Nanobody design against a Marinomonas DUF2384 domain-containing protein

The target was a DUF2384 domain-containing protein from Marinomonas.

Target sequence: MTNETAPYLKAITFCISWLADQASDEKWALSDEEVCQLLGGAPLSSWHEWKKMAKDKKQFELNQDVIDRLILLLKIHESIAMSAPSGAIYDFFKRPINHPTFEGKSAKESLLLDNSMDNLNRIMLFFRSRIF

Starting nanobody, numbered sequentially along the chain: QVQLQESGGGLVEAGGSLRLSCLGSGLTDELASVGWFRQAPGKEREFVASIYLEIPFPNYADSVKGRFTISRDNAKNTVYLQMSSLKPEDTAVYYCAGLNGDYGKVWGQGTQVTVSS

Predicted starting complex, target first:
């Protein structure tokens, strides 16, 4: 087992499983289609296959764009969790952002309208800059 | 219960190096993470770096990229912040913060880092 392959693969499998759970109605409330959109327009069949393989702990490859998006989504979660009041983490992803540049949109709405890497970063940095 | 203990702060000359440690307990969630924040006098607390305990994806503020490295030692339950090429602008109280998945956010007490010219 090489350091570069096994730990990286384990982390990717975790990120897929994490996102599948994070998309649940009580958390980020994202449909499978919306998850695919955030992953850069990934095919729905691919998303279903990735979830199945991650659940079974099977080895698989993802292209770098999907990997980068998974990591950014995880960082968005961390940034919200650090900035949000206790118990409000999921709400903060879904409620309107109180800043004029977001024009009354939530993080969820903003990302579904603009799934670019720049917008993923902008959302992450916005929450990371907030102090509670 | 999450508990964090920082160490490693001190006085260092500009261009020097320092390693901060954050000993953590109770961070048991699969998505647990530790971050470093800093607060200079008269400024707001700002993000420096973070890392998940089970996932090797560090996150860095732009101001420290290339100079600071965050890492962890699972066997010792410790997260390190290796600071290099230190500047007077890095002078601050450095806090570690623990996030236990979707719940539980805890701050350490802080450790002073002072960079002299």
């Amino acid at each position: 087992m090489t350091n570069e392959t096994a730990p990286y693969l384990k982390a990717i499998t975790f990120c897929i499983s994490w996102l599948a759970d994070q998309a649940s109605d009580e958390k980020w409330a994202l449909s499978d289609e919306e998850v695919c959109q955030l992953l850069g327009g990934a095919p729905l069949s691919s998303w279903h296959e990735w979830k199945k393989m991650a659940k079974d702990k099977k080895q698989f490859e993802l292209n770098q764009d999907v990997i980068d998006r998974l990591i950014l989504l995880l960082k968005i979660h961390e940034s919200i969790a650090m900035s949000a009041p206790s118990g409000a983490i999921y709400d903060f992803f879904k409620r309107p952002i109180n800043h004029p540049t977001f024009e009354g949109k939530s993080a969820k709405e903003s990302l579904l309208l603009d799934n670019s890497m720049d917008n993923l970063n902008r959302i992450m940095l916005f929450f990371r800059s907030r102090i509670f | 219960q999450v508990q964090l203990q920082e160490s490693g702060g001190g006085l260092v000359e500009a261009g020097g190096s320092l390693r901060l440690s954050c000993l953590g307990s109770g961070l048991t969630d699969e998505l647990a993470s530790v971050g470093w924040f800093r607060q200079a006098p008269g400024k707001e607390r700002e993000f420096v770096a973070s890392i998940y305990l089970e996932i090797p994806f560090p996150n860095y503020a732009d101001s420290v990229k290339g100079r600071f490295t965050i890492s962890r030692d699972n066997a010792k339950n410790t997260v390190y912040l290796q600071m290099s090429s230190l500047k007077p602008e890095d002078t601050a109280v450095y806090y570690c913060a623990g996030l236990n998945g979707d719940y539980g956010k805890v701050w350490g007490q802080g450790t002073q880092v002072t960079v002299s010219s």

All structures and binding outcomes here were computed, and none was tested experimentally.

The first candidate was p.Pro56Ile/p.Asn59Ser/p.Lys105Thr. In CDR2, Pro56 had rested on target Ala11, while Asn59 touched target Lys75 and hydrogen-bonded to Arg128. Lys105 in CDR3 had lain against target Met82 and bonded to the backbone there and at Ala84. Predicted binding went down against the starting design, which remained the baseline. Ile56 found no steady partner, Ser59 kept only the Arg128 bond, and Thr105 bonded to the target's Ala81 backbone instead. The thinner packing probably hurt, though no single replacement could be blamed.

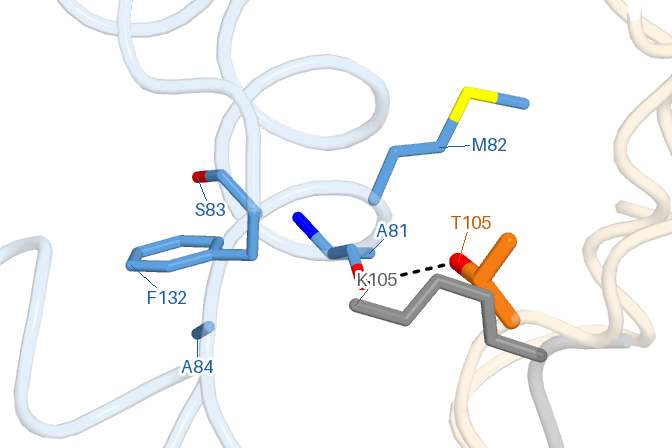
Binder p.Lys105Thr near target Ala81, Met82 and Ala84, with the old side chain gray, the new one orange and target residues blue. The close-ups each come from a single predicted structure, whose polar contacts are dashed; the description keeps to bonds found in a majority of the models.

Next, p.Tyr52Phe removed the hydroxyl from a CDR2 ring that had lain against target Leu74 and Glu78 and hydrogen-bonded to the Leu74 backbone. Bearing this replacement, the binder was predicted to bind more strongly, and it became the baseline. Phe52 kept the ring contacts without the bond, while binder Ile55 lost target Leu74 and binder Phe57 lost target Cys15. These losses did not explain the gain, but a partly buried hydroxyl may have cost more to strip of water than its bond repaid.

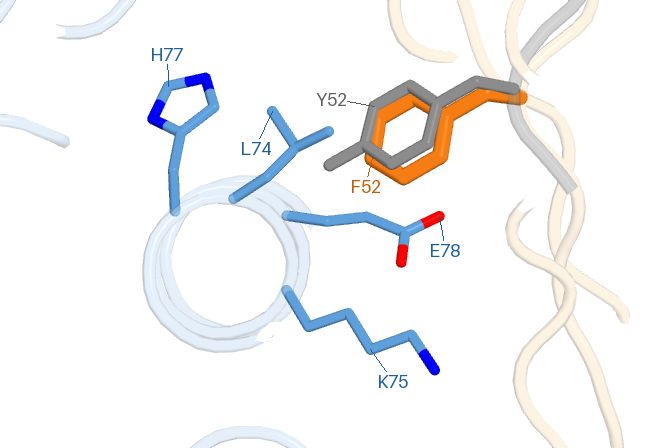
Binder p.Tyr52Phe beside target Leu74 and Glu78.

The replacement p.Leu99Met altered a CDR3 residue that had contacted target Glu78, Ala81 and Met82. In the model, this candidate behaved much like the baseline and was not kept. Met99 held Ala81 and Met82 but left Glu78. Binder Phe47 and Ile55 gained target Met82 and Leu74, respectively, while binder Asp102 lost its salt bridge to target Lys27. This nonpolar patch seemed to accept either hydrophobic side chain.

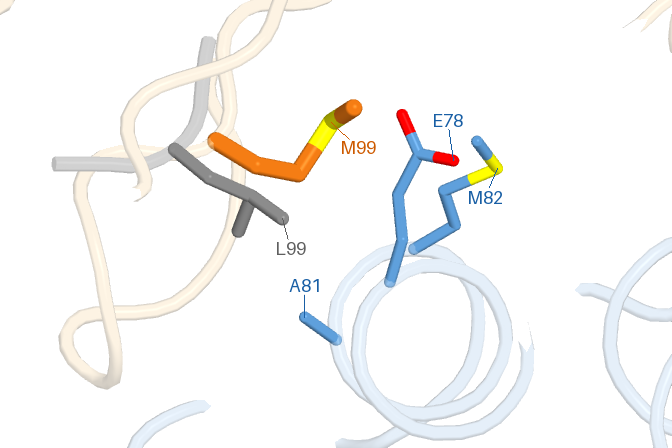
Binder p.Leu99Met beside target Glu78, Ala81 and Met82.

In p.Ser33Gly/p.Asp102Ser/p.Tyr103Asp, CDR1 lost the serine that had hydrogen-bonded to target Glu78. In CDR3, Asp102 had paired with target Lys27 and both touched and bonded to Tyr90, whereas Tyr103 had no lasting contact. The predicted effect was strongly unfavorable. The binder could not be placed reliably, so its new contacts were unknown. Removing polar anchors from both loops was a plausible cause.

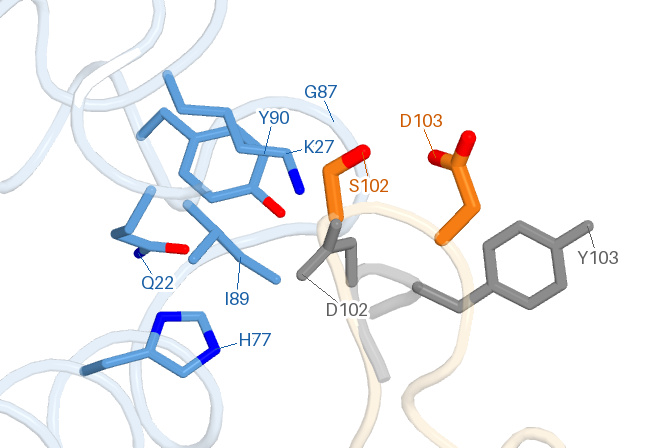
Binder p.Asp102Ser/p.Tyr103Asp near target Lys27, His77, Ile89 and Tyr90.

Candidate p.Asp102Leu/p.Gly104Met/p.Lys105Ile made CDR3 more hydrophobic. It replaced the aspartate that met target Lys27 and Tyr90, a glycine that grazed target Ser86, and the lysine that bonded to the target backbone at Met82 and Ala84. In the computational screen, it was predicted to weaken binding greatly. No trustworthy complex emerged, perhaps because nonpolar side chains could not supply the hydrogen bonds of the charged ones.

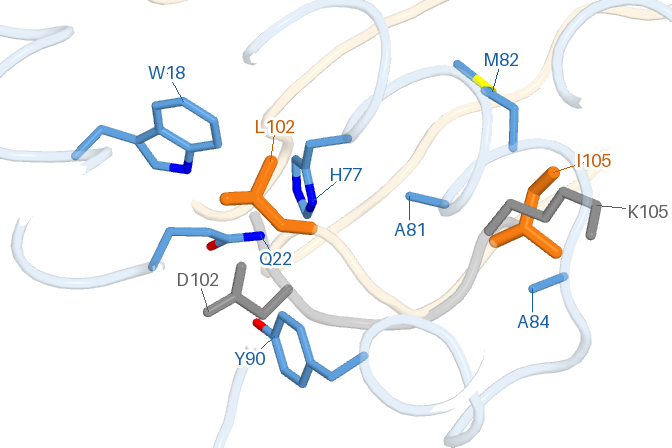
Binder p.Asp102Leu/p.Lys105Ile, laid onto the earlier pose, near target His77, Met82, Ala84 and Tyr90.

With p.Ile55Thr, a smaller, polar residue replaced a CDR2 isoleucine that had leaned on target Phe14. Predicted binding was far worse than that of the baseline. Thr55 still touched Phe14, but binder Leu31, Arg45 and Phe57 lost target Leu74, Ile131 and Tyr8, respectively. New contacts from binder Phe57 to target Cys15 and binder Trp107 to target Met82 did not compensate. A hydroxyl probably suited this nonpolar surface poorly and unsettled the surrounding packing.

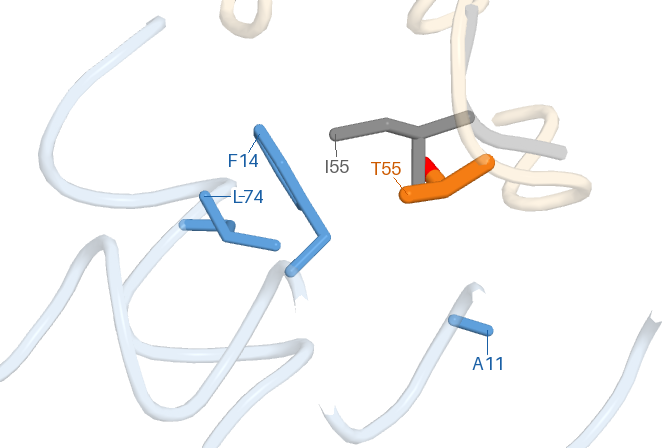
Binder p.Ile55Thr near target Ala11, Phe14 and Leu74.

Candidate p.Pro58Thr/p.Leu99Ile/p.Gly101Arg followed. Pro58 in CDR2 had bonded through its backbone to target Lys75. In CDR3, Leu99 had contacted target Glu78, Ala81 and Met82, and Gly101 had only brushed target His77. Predicted binding went up, and the baseline took on all three replacements. Thr58 preserved the Lys75 bond, Ile99 kept Ala81 and Met82, and Arg101 made a backbone hydrogen bond with His77. Binder Phe47 gained target Met82, while binder Asp102 lost the target's Lys27 and retained only its hydrogen bond with Tyr90. The His77 bond may have helped, but no replacement was tested alone.

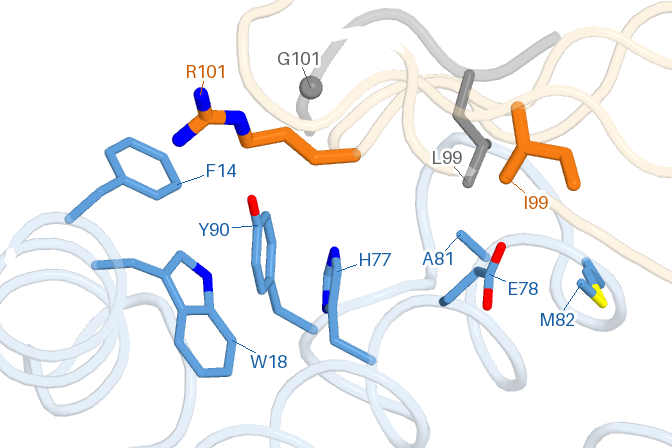
Binder p.Leu99Ile/p.Gly101Arg near target His77, Glu78, Ala81 and Met82.

Candidate p.Glu30Met/p.Ser50Tyr/p.Tyr103Phe changed a residue in each CDR. Glu30 had touched target Phe14, Ser50 had hydrogen-bonded to target Glu78, and Tyr103 had skimmed target Ser86 and Ile89. With these replacements, the binder was expected to bind much less strongly and was dropped. Its placement was too uncertain to show contacts. A bulky ring in place of Ser50 may have crowded Glu78, though the other changes could have contributed.

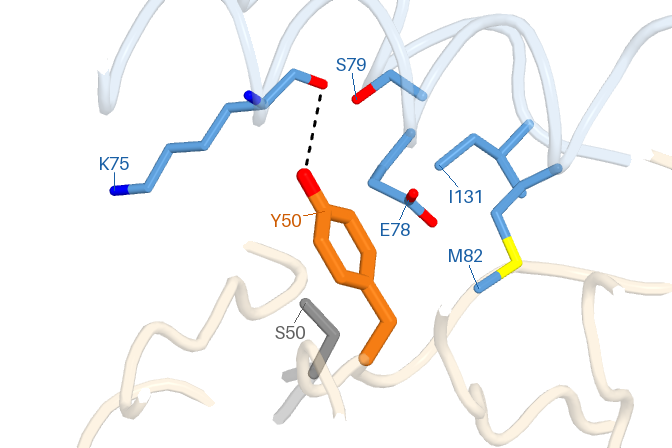
Binder p.Ser50Tyr near target Lys75, Glu78, Ser79 and Met82.

The replacement p.Phe52Ser took away the ring lying against target Leu74 and Glu78. This candidate was modelled as a severely compromised binder. Ser52 hydrogen-bonded to Glu78, but the nanobody shifted. Binder Glu30 and Leu31 left target Phe14, which binder Glu54 now touched, and Leu31 also left target Trp18. The new bond apparently could not replace the ring's role in seating the binder.

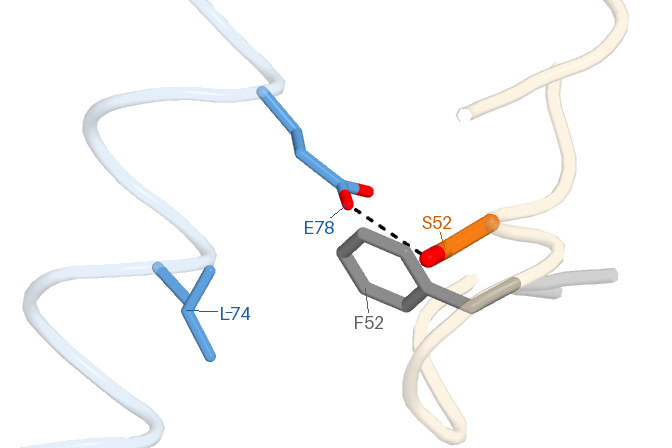
Binder p.Phe52Ser beside target Leu74 and Glu78.

Candidate p.Phe52Gly removed the whole side chain from the same site against target Leu74 and Glu78. The computed effect was highly unfavorable. No dependable binding arrangement was found. As with serine, the likely problem was an unfilled space over the target helix, perhaps worsened by glycine's flexibility.

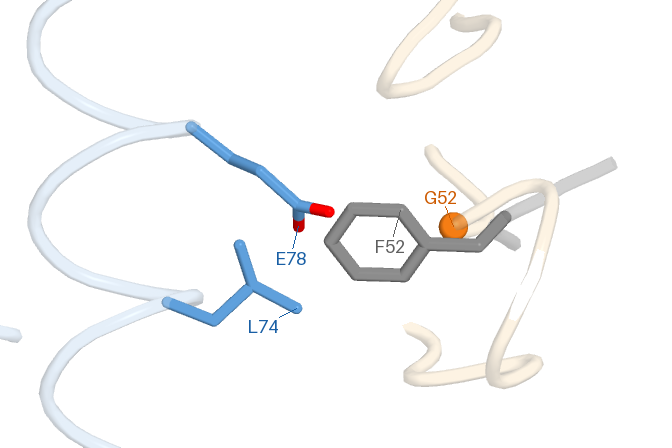
Binder p.Phe52Gly beside target Leu74 and Glu78.

In p.Leu31Phe/p.Phe52Gly/p.Tyr103Thr, that glycine came with changes at CDR1 Leu31, which had nestled against target Phe14, Trp18 and Leu74, and at Tyr103, which lightly touched target Ser86 and Ile89. The screen predicted a large loss of binding. The nanobody moved, leaving Phe31 and Gly52 without stable partners and Thr103 still peripheral, and binder Ser50 lost its bond to target Glu78. A ring at position 31 did not rescue the loss of the one at 52.

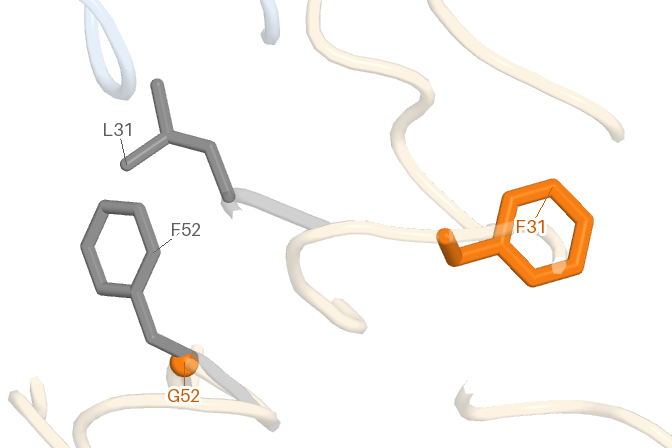
Binder p.Leu31Phe/p.Phe52Gly, with the old binder laid onto the new pose and no target residue near enough to draw.

Candidate p.Ile99Asp/p.Asp102Asn/p.Tyr103Trp reworked CDR3, where Ile99 had covered target Ala81 and Met82, Asp102 had bonded to target Tyr90, and Tyr103 had sat at the rim. Its expected binding fell far short of the baseline's. The model gave no reliable complex. A carboxylate on a nonpolar patch, close to the target's acidic Glu78, was a likely liability, although it was not isolated.

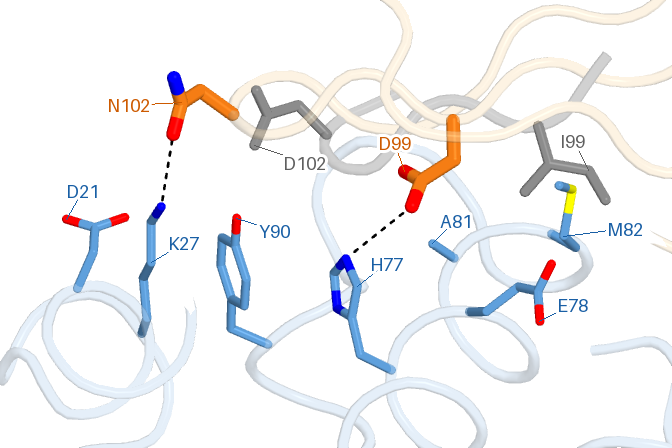
Binder p.Ile99Asp/p.Asp102Asn near target Glu78, Ala81, Met82 and Tyr90.

On its own, p.Tyr103Leu replaced the CDR3 ring that brushed target Ser86 and Ile89. Predicted binding stayed about flat, and the baseline was retained. Leu103 made the same glancing contacts, suggesting that the ring contributed little and that the earlier losses involving this position may have arisen elsewhere.

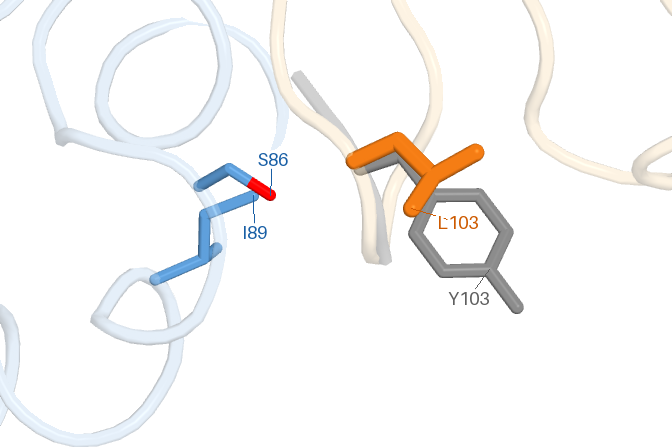
Binder p.Tyr103Leu near target Ser86 and Ile89.

In p.Asn59Pro/p.Tyr103Arg/p.Gly104Asp, proline replaced the asparagine that touched target Lys75 and bonded to Arg128. Charges replaced Tyr103, close to target Ser86 and Ile89, and Gly104, close to target Ala81 and Ile89. So modified, the binder was predicted to bind far less strongly. Its position remained unresolved. Proline could not reproduce the asparagine's side-chain bond, and aspartate may have fitted poorly in the glycine's nonpolar surroundings.

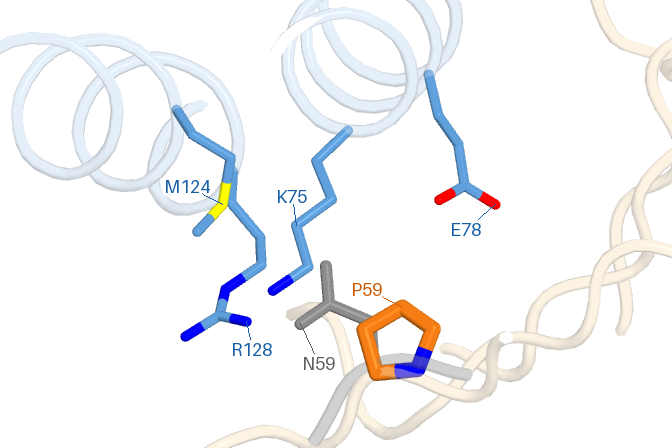
Binder p.Asn59Pro near target Lys75 and Arg128.

Candidate p.Ser50Gln/p.Phe52Trp/p.Phe57Met altered CDR2. Ser50 had bonded to target Glu78, Phe52 had covered target Leu74 and Glu78, and Phe57 had fitted among target Tyr8, Cys15, Ile71 and Leu74. It behaved as a badly compromised binder in the model. No credible docking resulted. Enlarging both residues beside Glu78 may have overfilled that site, while methionine lacked the broad face of Phe57.

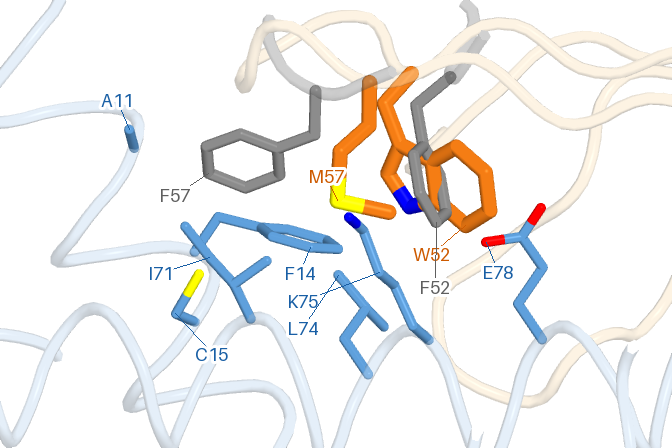
Binder p.Phe52Trp/p.Phe57Met near target Cys15, Ile71, Leu74 and Glu78.

Next came p.Ser50Arg/p.Ile55Leu/p.Lys105Ile. Ser50 had bonded to target Glu78, Ile55 now rested on target Ala11, and Lys105 touched target Met82 and bonded to the backbone there and at Phe132. The combination was predicted to be very unfavorable. The binder had no well-defined position, and either crowding at residue 50 or loss of the lysine's bonds could have been responsible.

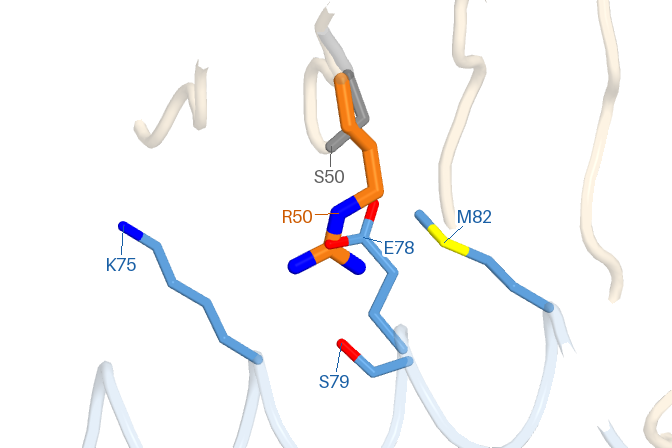
Binder p.Ser50Arg, laid onto the earlier pose, near target Lys75, Glu78, Ser79 and Met82.

Candidate p.Ser50Arg isolated the change at the serine bonded to target Glu78. In the screen, it was predicted to weaken binding sharply. Again no reliable complex formed, so this replacement alone was enough for a large loss. Although arginine can pair with glutamate, there was probably too little room, consistent with the candidates carrying tyrosine or glutamine here.

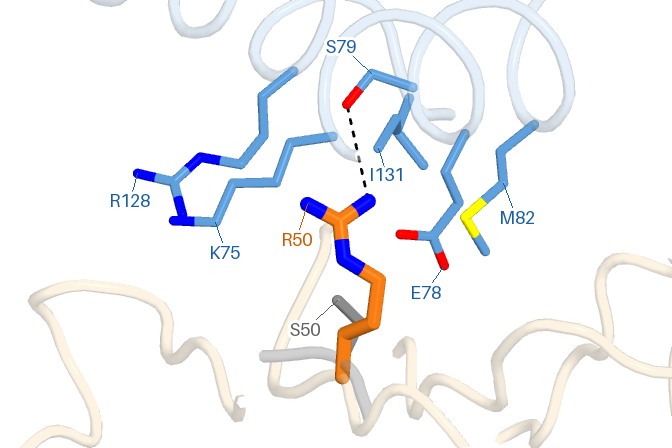
Binder p.Ser50Arg near target Lys75, Glu78, Met82 and Arg128.

In p.Ser50Arg/p.Phe57Leu/p.Gly104Ala, arginine again replaced the partner of target Glu78. Leucine replaced the ring among target Tyr8, Cys15, Ile71 and Leu74, and alanine replaced the glycine skirting target Ala81 and Ile89. Modelled binding was much worse than that of the baseline. The binder could not be located with confidence. Arg50 sufficed to explain this, leaving the other replacements' effects unknown.

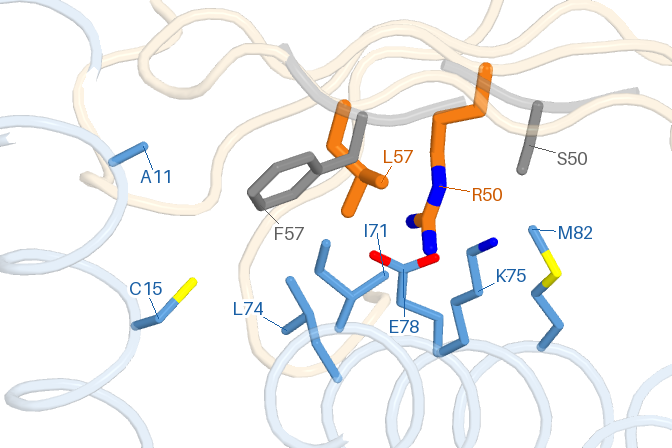
Binder p.Ser50Arg/p.Phe57Leu near target Cys15, Ile71, Leu74 and Glu78.

The best design overall carried p.Tyr52Phe/p.Pro58Thr/p.Leu99Ile/p.Gly101Arg. It had a confidently modelled interface and was predicted to bind better than the starting nanobody.

Final sequence: QVQLQESGGGLVEAGGSLRLSCLGSGLTDELASVGWFRQAPGKEREFVASIFLEIPFTNYADSVKGRFTISRDNAKNTVYLQMSSLKPEDTAVYYCAGINRDYGKVWGQGTQVTVSS

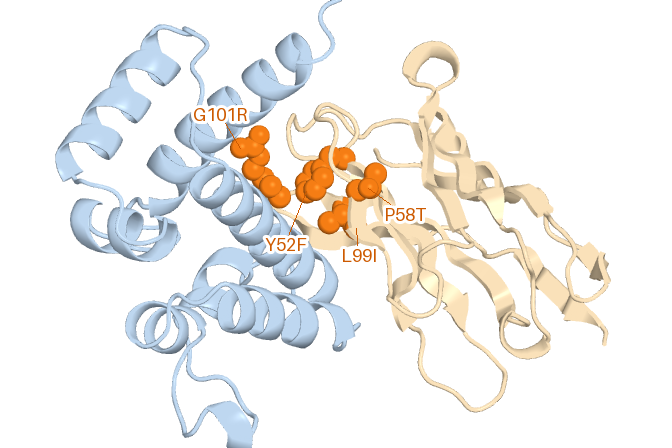
The final complex, with the target pale blue, the binder pale orange and side chains that differ from the start as orange spheres.

The predictions favored hydrophobic coverage of the target's helices. Binder position 52 did best with phenylalanine against target Leu74 and Glu78, and position 55 preferred isoleucine to threonine near target Ala11 and Phe14. Position 99 accommodated leucine, methionine or isoleucine over target Ala81 and Met82. Binder Leu31 and Phe57 covered the nonpolar surface around target Phe14, Cys15 and Leu74, while framework Phe37, Phe47 and Trp107 covered the region of target Met82 and Ile131.

The favored polar contacts were small serines at binder positions 33 and 50 facing target Glu78, along with bonds from Asn59 to target Arg128, Arg101 to target His77, Asp102 to target Tyr90 and Lys105 to the target backbone. Apart from Ser50, these residues were changed only in combinations, so their individual worth remained uncertain. Position 103 tolerated leucine in place of tyrosine. The predictions argued most clearly against arginine at 50, serine or glycine at 52 and threonine at 55, and more tentatively against other bulky residues at 50, a negative charge at 99 and stripping the polar groups from 102 and 105.